Scientist: The target is a bacterial arsenate reductase. Which part of it does our 75-residue minibinder face?

Colleague: A mostly helical surface near the C-terminus, where leucines and a methionine lie among charged side chains, bordered by a loop and the chain's tail. All structures and outcomes here come from predicting and scoring complexes, not from measurement.

Scientist: The target sequence is: MIQADTPKRHVLFLCTHNSARSILAEGILNDLGSERFVAHSAGSQPAGQPNPHALELLSSRGIDTSSMRSKSWDEFAQPDAPRIDFIFTVCDNAAGETCPIWPGHPAKAHWGVPDPSQVRGEPEEVRKAFLQTYLQLRTRIELFLDLPLEKLEVADAQQRLQEMANRLRARGQ

The starting binder is: QSFEEIMVIFGFDRAEVILNRLMSQAYESGDSKKYSRAEKALDRVDELFAEFKASGDYDLEKAKEKLQAILKEAQ

Folding the sequences together gives this model.
């Protein structure tokens, strides 16, 4: 029996520059949750291109990065932009920034992780930082994918998503 | 922070993901015993991590062994 697909929900990952953390998160969710979700990323002060280490890491995991861009969150305020159902801030600075009023009142959570692009040193130390960030974001995304979102009201979903992040931070993640 | 420490901590994250999945499944099926087992196992994971943090000895094989035992009891 052929049935029409249920419309996918849209998820927006935000960080200031949209170069490392939000790029990683976008790639991870589109890889793991593409049957249910479309992931996007944006920033308040976009760097202009994704960080090469972030793209290399995603590519090494078999994730297609060819369409990924560093872009302004203003693109999601345009009339033809997709309606966003979930917003995650993945850096602490973005959580405190004045952002657009998002149509549809998306569920929100603050999933801040350390900025791997601030790490200086030998190439292996930089790659280790990006791997650690990737693993932290992947864990958050896997927990998100396993929530019974169809049974949760928006406020409950927001609370559960924030509690998940708080538990991980208590473990140093 | 060493690569081994990173991988050990990630192992705890993996255990949390698995246990939360079990709890979600139990919630959807109304299986309160399965839910309670997974919830208690998550407490055991937290206690185990506290032991590793207190010791500072992030041995990957030891962590894998102990986490697998906790997960087995939850399933």
């Amino acid at each position: 029996m052929i049935q029409a697909d249920t419309p996918k929900r849209h998820v927006l990952f935000l960080c200031t520059h949209n170069s490392a953390r939000s790029i990683l998160a976008e790639g991870i969710l589109n890889d793991l949750g593409s049957e249910r979700f479309v992931a996007h990323s944006a920033g308040s002060q976009p760097a202009g291109q994704p960080n090469p280490h972030a793209l290399e890491l995603l590519s090494s995991r078999g994730i297609d990065t060819s369409s990924m861009r560093s872009k302004s969150w203003d693109e999601f305020a345009q009339p033809d932009a997709p309606r966003i159902d979930f917003i995650f801030t993945v850096c602490d600075n973005a959580a405190g920034e004045t952002c657009p009023i998002w149509p549809g009142h998306p569920a929100k959570a603050h999933w801040g992780v350390p900025d791997p692009s601030q790490v200086r040193g030998e190439p292996e130390e930089v790659r280790k930082a990006f791997l650690q960030t990737y693993l932290q974001l992947r864990t958050r995304i896997e927990l998100f994918l396993d929530l019974p979102l169809e049974k949760l009201e928006v406020a409950d979903a927001q609370q559960r998503l924030q509690e998940m992040a708080n538990r991980l931070r208590a473990r140093g993640q | 922070q060493s690569f081994e420490e990173i991988m050990v901590i990630f192992g705890f994250d993996r255990a949390e993901v698995i246990l939360n999945r079990l709890m979600s499944q139990a919630y959807e099926s109304g299986d309160s015993k399965k839910y309670s087992r997974a919830e208690k196992a998550l407490d055991r994971v937290d206690e185990l991590f506290a032991e590793f943090k207190a010791s500072g000895d992030y041995d990957l094989e030891k962590a894998k062994e102990k986490l697998q035992a906790i997960l087995k009891e939850a399933q």

What does E16→Y do in the binder's first helix?

Colleague: It comes out behind the start in the prediction. Glutamate forms salt bridges with target R167 and R171, whereas tyrosine rests against target L143, R167 and L168. The ring apparently gains too little to justify its bulk and the lost charge pairing.

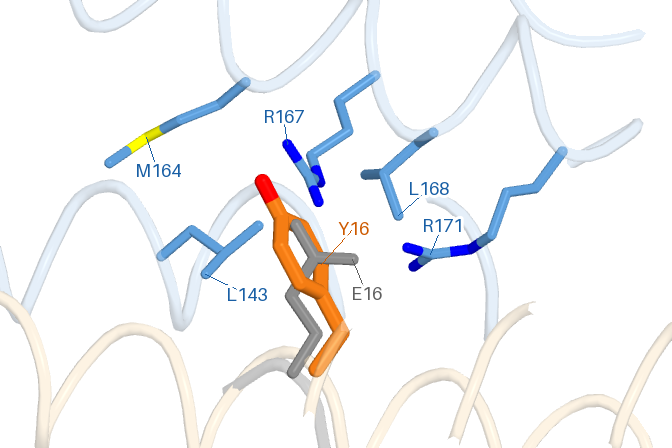
E16→Y beside target L143, R167, L168 and R171, with the old side chain gray, the new one orange and target residues blue. Dashes in these pictures mark polar contacts in a single prediction; the text follows the consensus of the predictions, so the two can differ.

Scientist: And E16→T?

Colleague: That is superior by the score and is carried forward. Threonine trades the salt bridges for a hydrogen bond to target R171. Binder N20 gains hydrogen bonds to target R160 and the L143 backbone, and binder S24 meets target P148. A short side chain may let the helix settle more snugly.

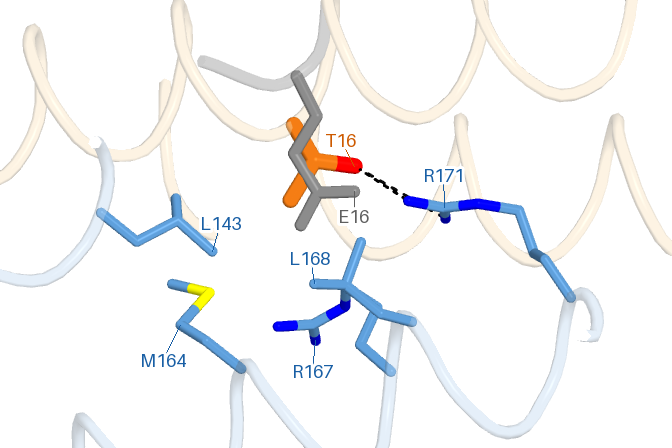
E16→T with target L143, R167 and R171.

Scientist: What about V45→E, in the second helix?

Colleague: The score is essentially unchanged, so valine stays. A glancing contact with target R171 becomes a salt bridge, but binder D46 loses its packing against target R167. The two effects may cancel.

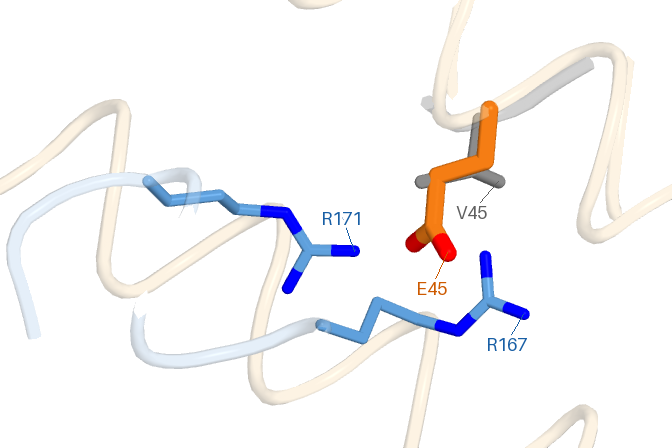
V45→E with target R167 and R171.

Scientist: How do I6→T, R14→Y and Y35→F fare together?

Colleague: They are inferior by the score to the best design so far. Binder I6 grazes target K128 and Q132, binder Y35 grazes target R160, and binder R14 pairs with target E142 while lying near the like-charged R138. None of the replacements holds a steady contact, though the blame cannot be divided among them.

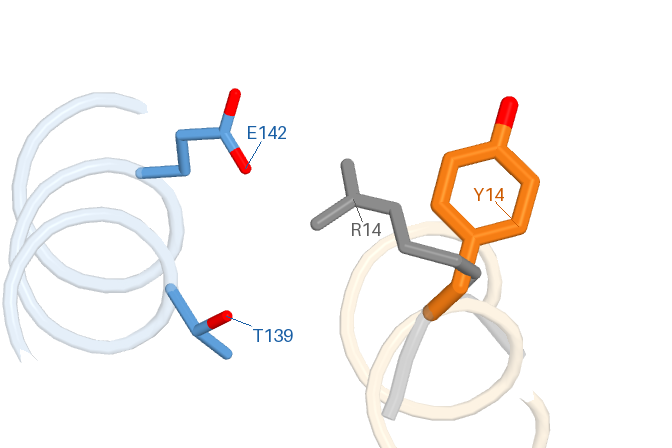
R14→Y with target T139 and E142.

Scientist: What happens with L42→Q, in the second helix?

Colleague: This variant comes out far behind. Leucine lies against target R167, while glutamine finds no lasting partner and the binder adopts a different pose. A hydrophobic side chain here probably helps hold the helices in place on the target.

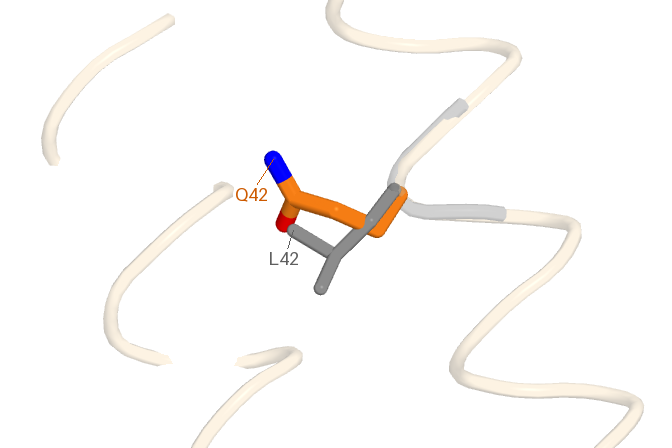
L42→Q, with the old binder laid onto the new pose.

Scientist: And R14→Q, in the first helix?

Colleague: It comes out ahead in the prediction and joins T16 in the best design so far. Glutamine only brushes target T139 and E142, giving up the E142 salt bridge but removing a positive charge near target R138. Binder F3 gains contact with target E124 and L131, and binder I6 with target K128. Relief of repulsion may explain it. Tyrosine also removes that charge, but its bulk or its companion substitutions could mask the benefit.

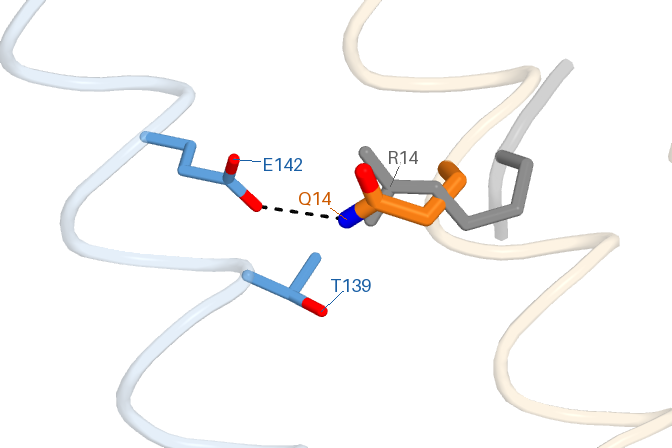
R14→Q with target T139 and E142.

Scientist: What does F10→Y do, a turn earlier?

Colleague: It finishes level and is not kept. Either ring covers target L135, and the hydroxyl's new hydrogen bond to target R138 brings no evident gain, perhaps because it merely replaces bonds to water.

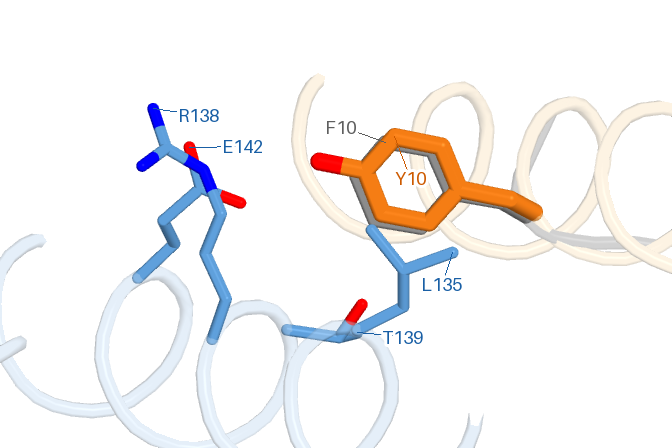
F10→Y with target L135 and R138.

Scientist: Suppose the first helix takes M7→I, F12→Q and N20→I.

Colleague: That variant is far inferior by the score. Position 7 loses a faint contact with target L135, while Q12 stays against target R171 and adds a hydrogen bond to target Q173. I20 still touches target L143, but lacks asparagine's hydrogen bonds to that residue's backbone and to target R160, and its contact with target M164. Binder R21 and S24 also lose contacts around target D146 and P148. Disruption of this polar network is a plausible cause, though N20→I is not isolated.

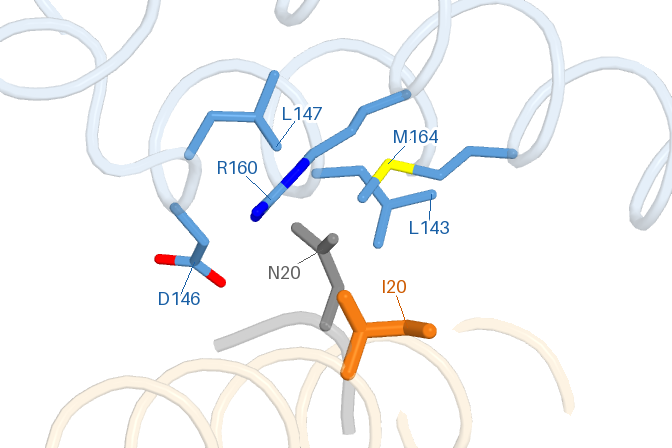
N20→I with target L143, D146, R160 and M164.

Scientist: How about M23→W, further along that helix?

Colleague: The prediction is about even, so methionine remains. Tryptophan exchanges contact with target M164 for target P148 and R160, and binder E39 gains a salt bridge to R160. Possibly offsetting this, binder F3 loses its packing with target E124 and K128, as does binder L42 with target R167.

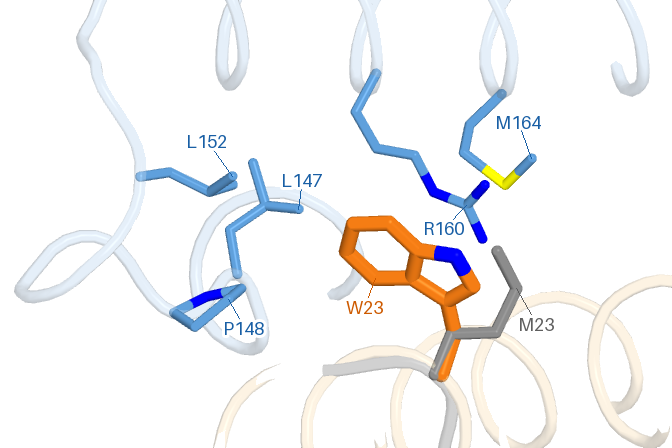
M23→W with target P148, R160 and M164.

Scientist: And L42→W?

Colleague: It roughly ties with the best design so far, which keeps leucine. Both side chains lie against target M164 and R167, with some contacts gained or lost elsewhere. Set beside glutamine, this suggests that hydrophobic character matters more here than exact shape.

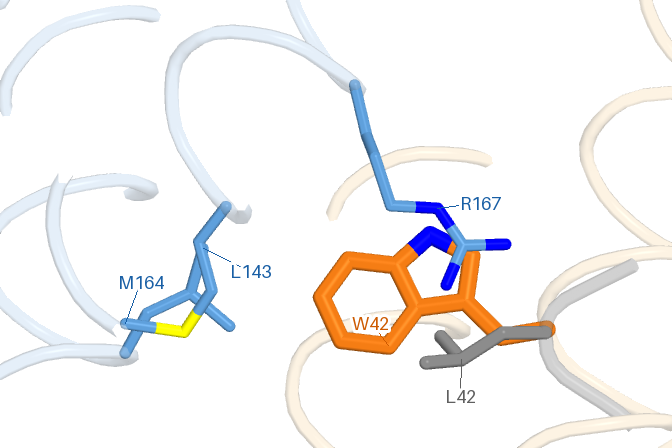
L42→W with target L143, M164 and R167.

Scientist: What comes of M7→L, early in the first helix?

Colleague: No real change in the score, and it is not adopted. Methionine only skims target L135 and leucine has no steady contact, so that touch seems dispensable.

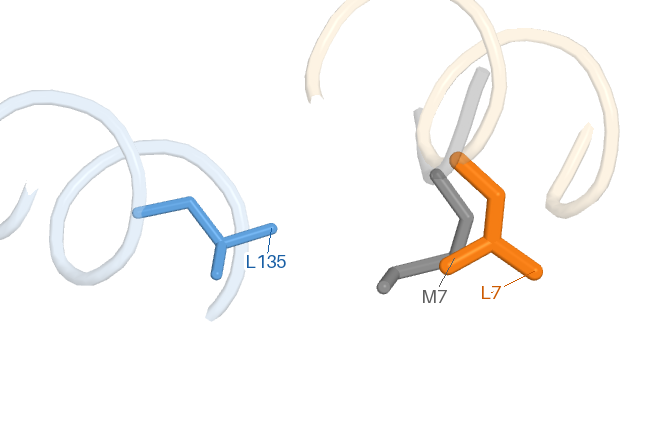
M7→L with target L135.

Scientist: What about F3→Y, I9→R and E28→M, spread along the first helix?

Colleague: The combination comes out ahead, and all three are carried forward. Y3 retains the ring's contacts with target E124, K128 and L131. R9 leans on target Q173 as isoleucine does, but adds hydrogen bonds to it and to the target R171 backbone. M28, like glutamate, meets target P148 and K151 and bonds to K151 through its own backbone. Arginine's bonds are the most visible difference, but no single substitution can take the credit.

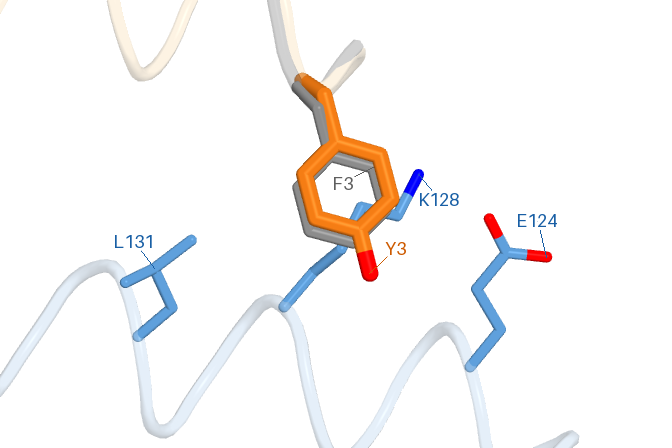
F3→Y with target E124, K128 and L131.

Scientist: And Y27→W, near that helix's end?

Colleague: It is neither superior nor inferior by the score, so tyrosine stays. Both rings sit against P148, K151 and L152 in the target's loop, and the larger one finds no new partner.

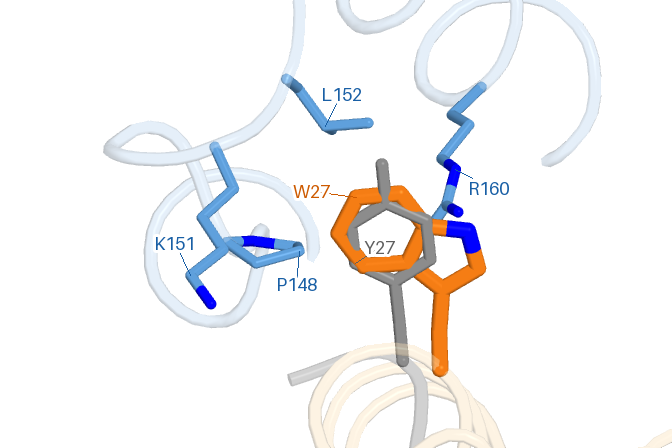
Y27→W with target P148, K151 and L152.

Scientist: How do F10→L, F12→E and M28→Q compare?

Colleague: They come out far behind in the prediction. Without their rings, positions 10 and 12 only graze target L135 and R171, respectively. Q28 keeps the contact with target P148 and the backbone hydrogen bond to target K151, but no longer nestles against that lysine. Binder Y3 also loses target L131, and binder R9 and D13 lose their hydrogen bonds to target Q173. Thinner packing at several points may loosen the whole helix.

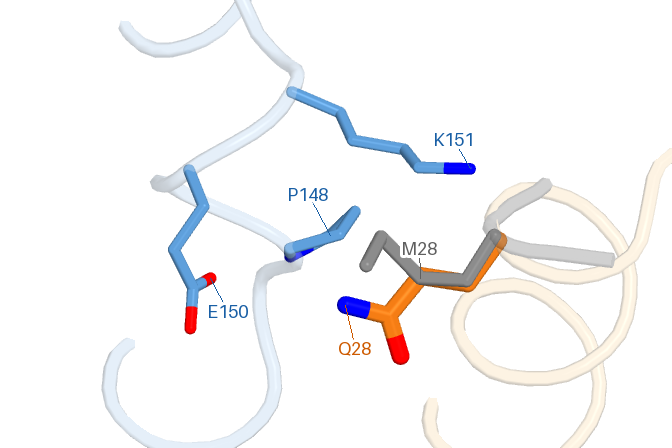
M28→Q with target P148, E150 and K151.

Scientist: What of F10→M and D13→N, with F49→E in the second helix?

Colleague: The score rates this variant inferior. M10 still covers target L135, and E49 still lies against target R171. N13 keeps target T139 and the hydrogen bond to target Q173, but loses target L168 and, being neutral, the R171 salt bridge. Binder R9's hydrogen bond to Q173 goes too. The missing charge pair is a reasonable suspect, although the other substitutions may contribute.

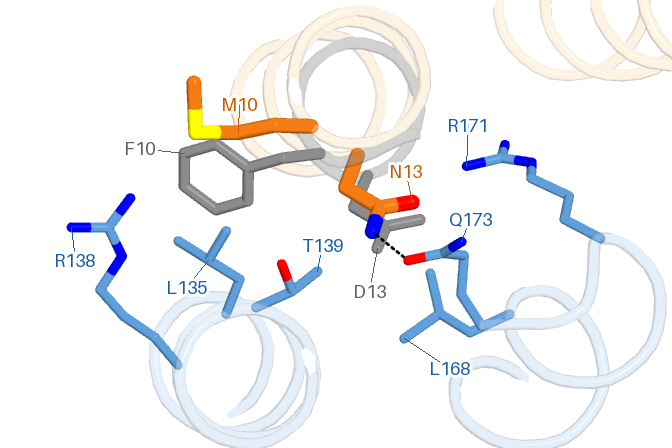
D13→N and F10→M with target L135, T139, R171 and Q173.

Scientist: Does F10→Y behave differently with Y3, R9 and M28 present?

Colleague: It is level again, and phenylalanine stays. Tyrosine keeps target L135 and bonds to target R138, while binder Y3 gains a hydrogen bond to target E124 and the binder F12 backbone gains one to target R171. Extra hydrogen bonds need not improve predicted binding.

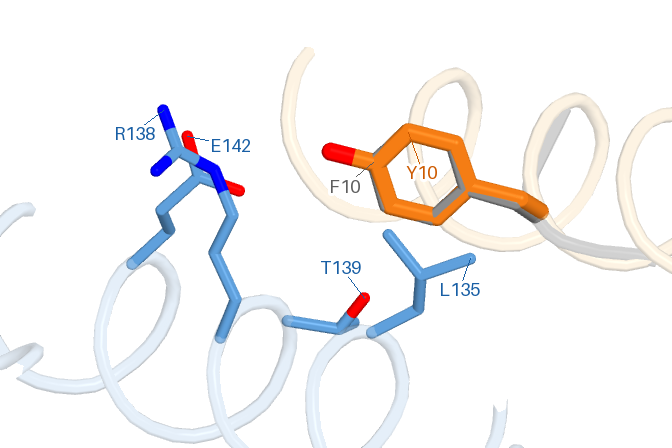
F10→Y with target L135, R138, T139 and E142.

Scientist: And T16→K, M23→L and M28→V?

Colleague: That set comes out far behind the best design so far. K16 replaces threonine's hydrogen bond to target R171 with faint contacts to R171 and target Q173. L23 loses a light touch on target R160, and V28 loses target K151 and scarcely reaches target P148. Binder R9 also lets go of R171 and Q173. A long, positive side chain probably suits this arginine-rich patch poorly, but lost loop contacts could matter as well.

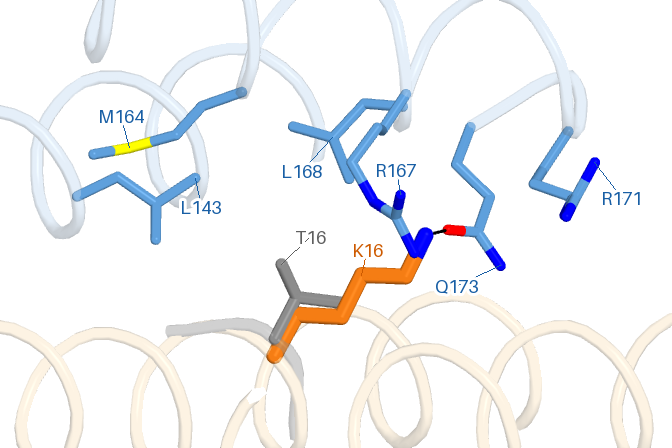
T16→K with target R167, R171 and Q173.

Scientist: Which design is best overall?

Colleague: The one carrying F3→Y, I9→R, R14→Q, E16→T and E28→M. It is far superior to the start by the score, and its interface is predicted with confidence.

Its sequence is: QSYEEIMVRFGFDQATVILNRLMSQAYMSGDSKKYSRAEKALDRVDELFAEFKASGDYDLEKAKEKLQAILKEAQ

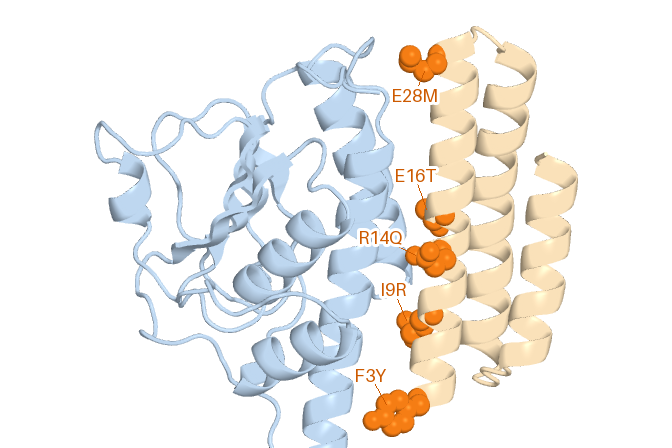
The final complex, with the target pale blue, the binder pale orange and side chains that differ from the start as orange spheres.

Scientist: So what does this target want from a binder?

Colleague: The predictions favor a long first helix with aromatic rings at 3, 10 and 12 against target L131, L135 and R171, and an aromatic at 27 with methionine at 28 against the target's P148 loop. Between them, binder N20 and S24 hydrogen-bond to the target backbone and R160, and binder R21 pairs with target D146. Binder aspartates 13, 43 and 46 complement the target's R167 and R171 patch, while binder R9 reaches the tail. Much of this rests on modelled contacts or combined substitutions.

Single substitutions give the clearest preferences: a small polar residue at 16, neutral glutamine over arginine at 14, and a hydrophobic residue at 42. The predictions discourage bulk at 16, glutamine at 42, and combinations that strip away the rings, the N20 hydrogen bonds or the D13 charge. They give little reward for simply enlarging a side chain or adding a polar contact.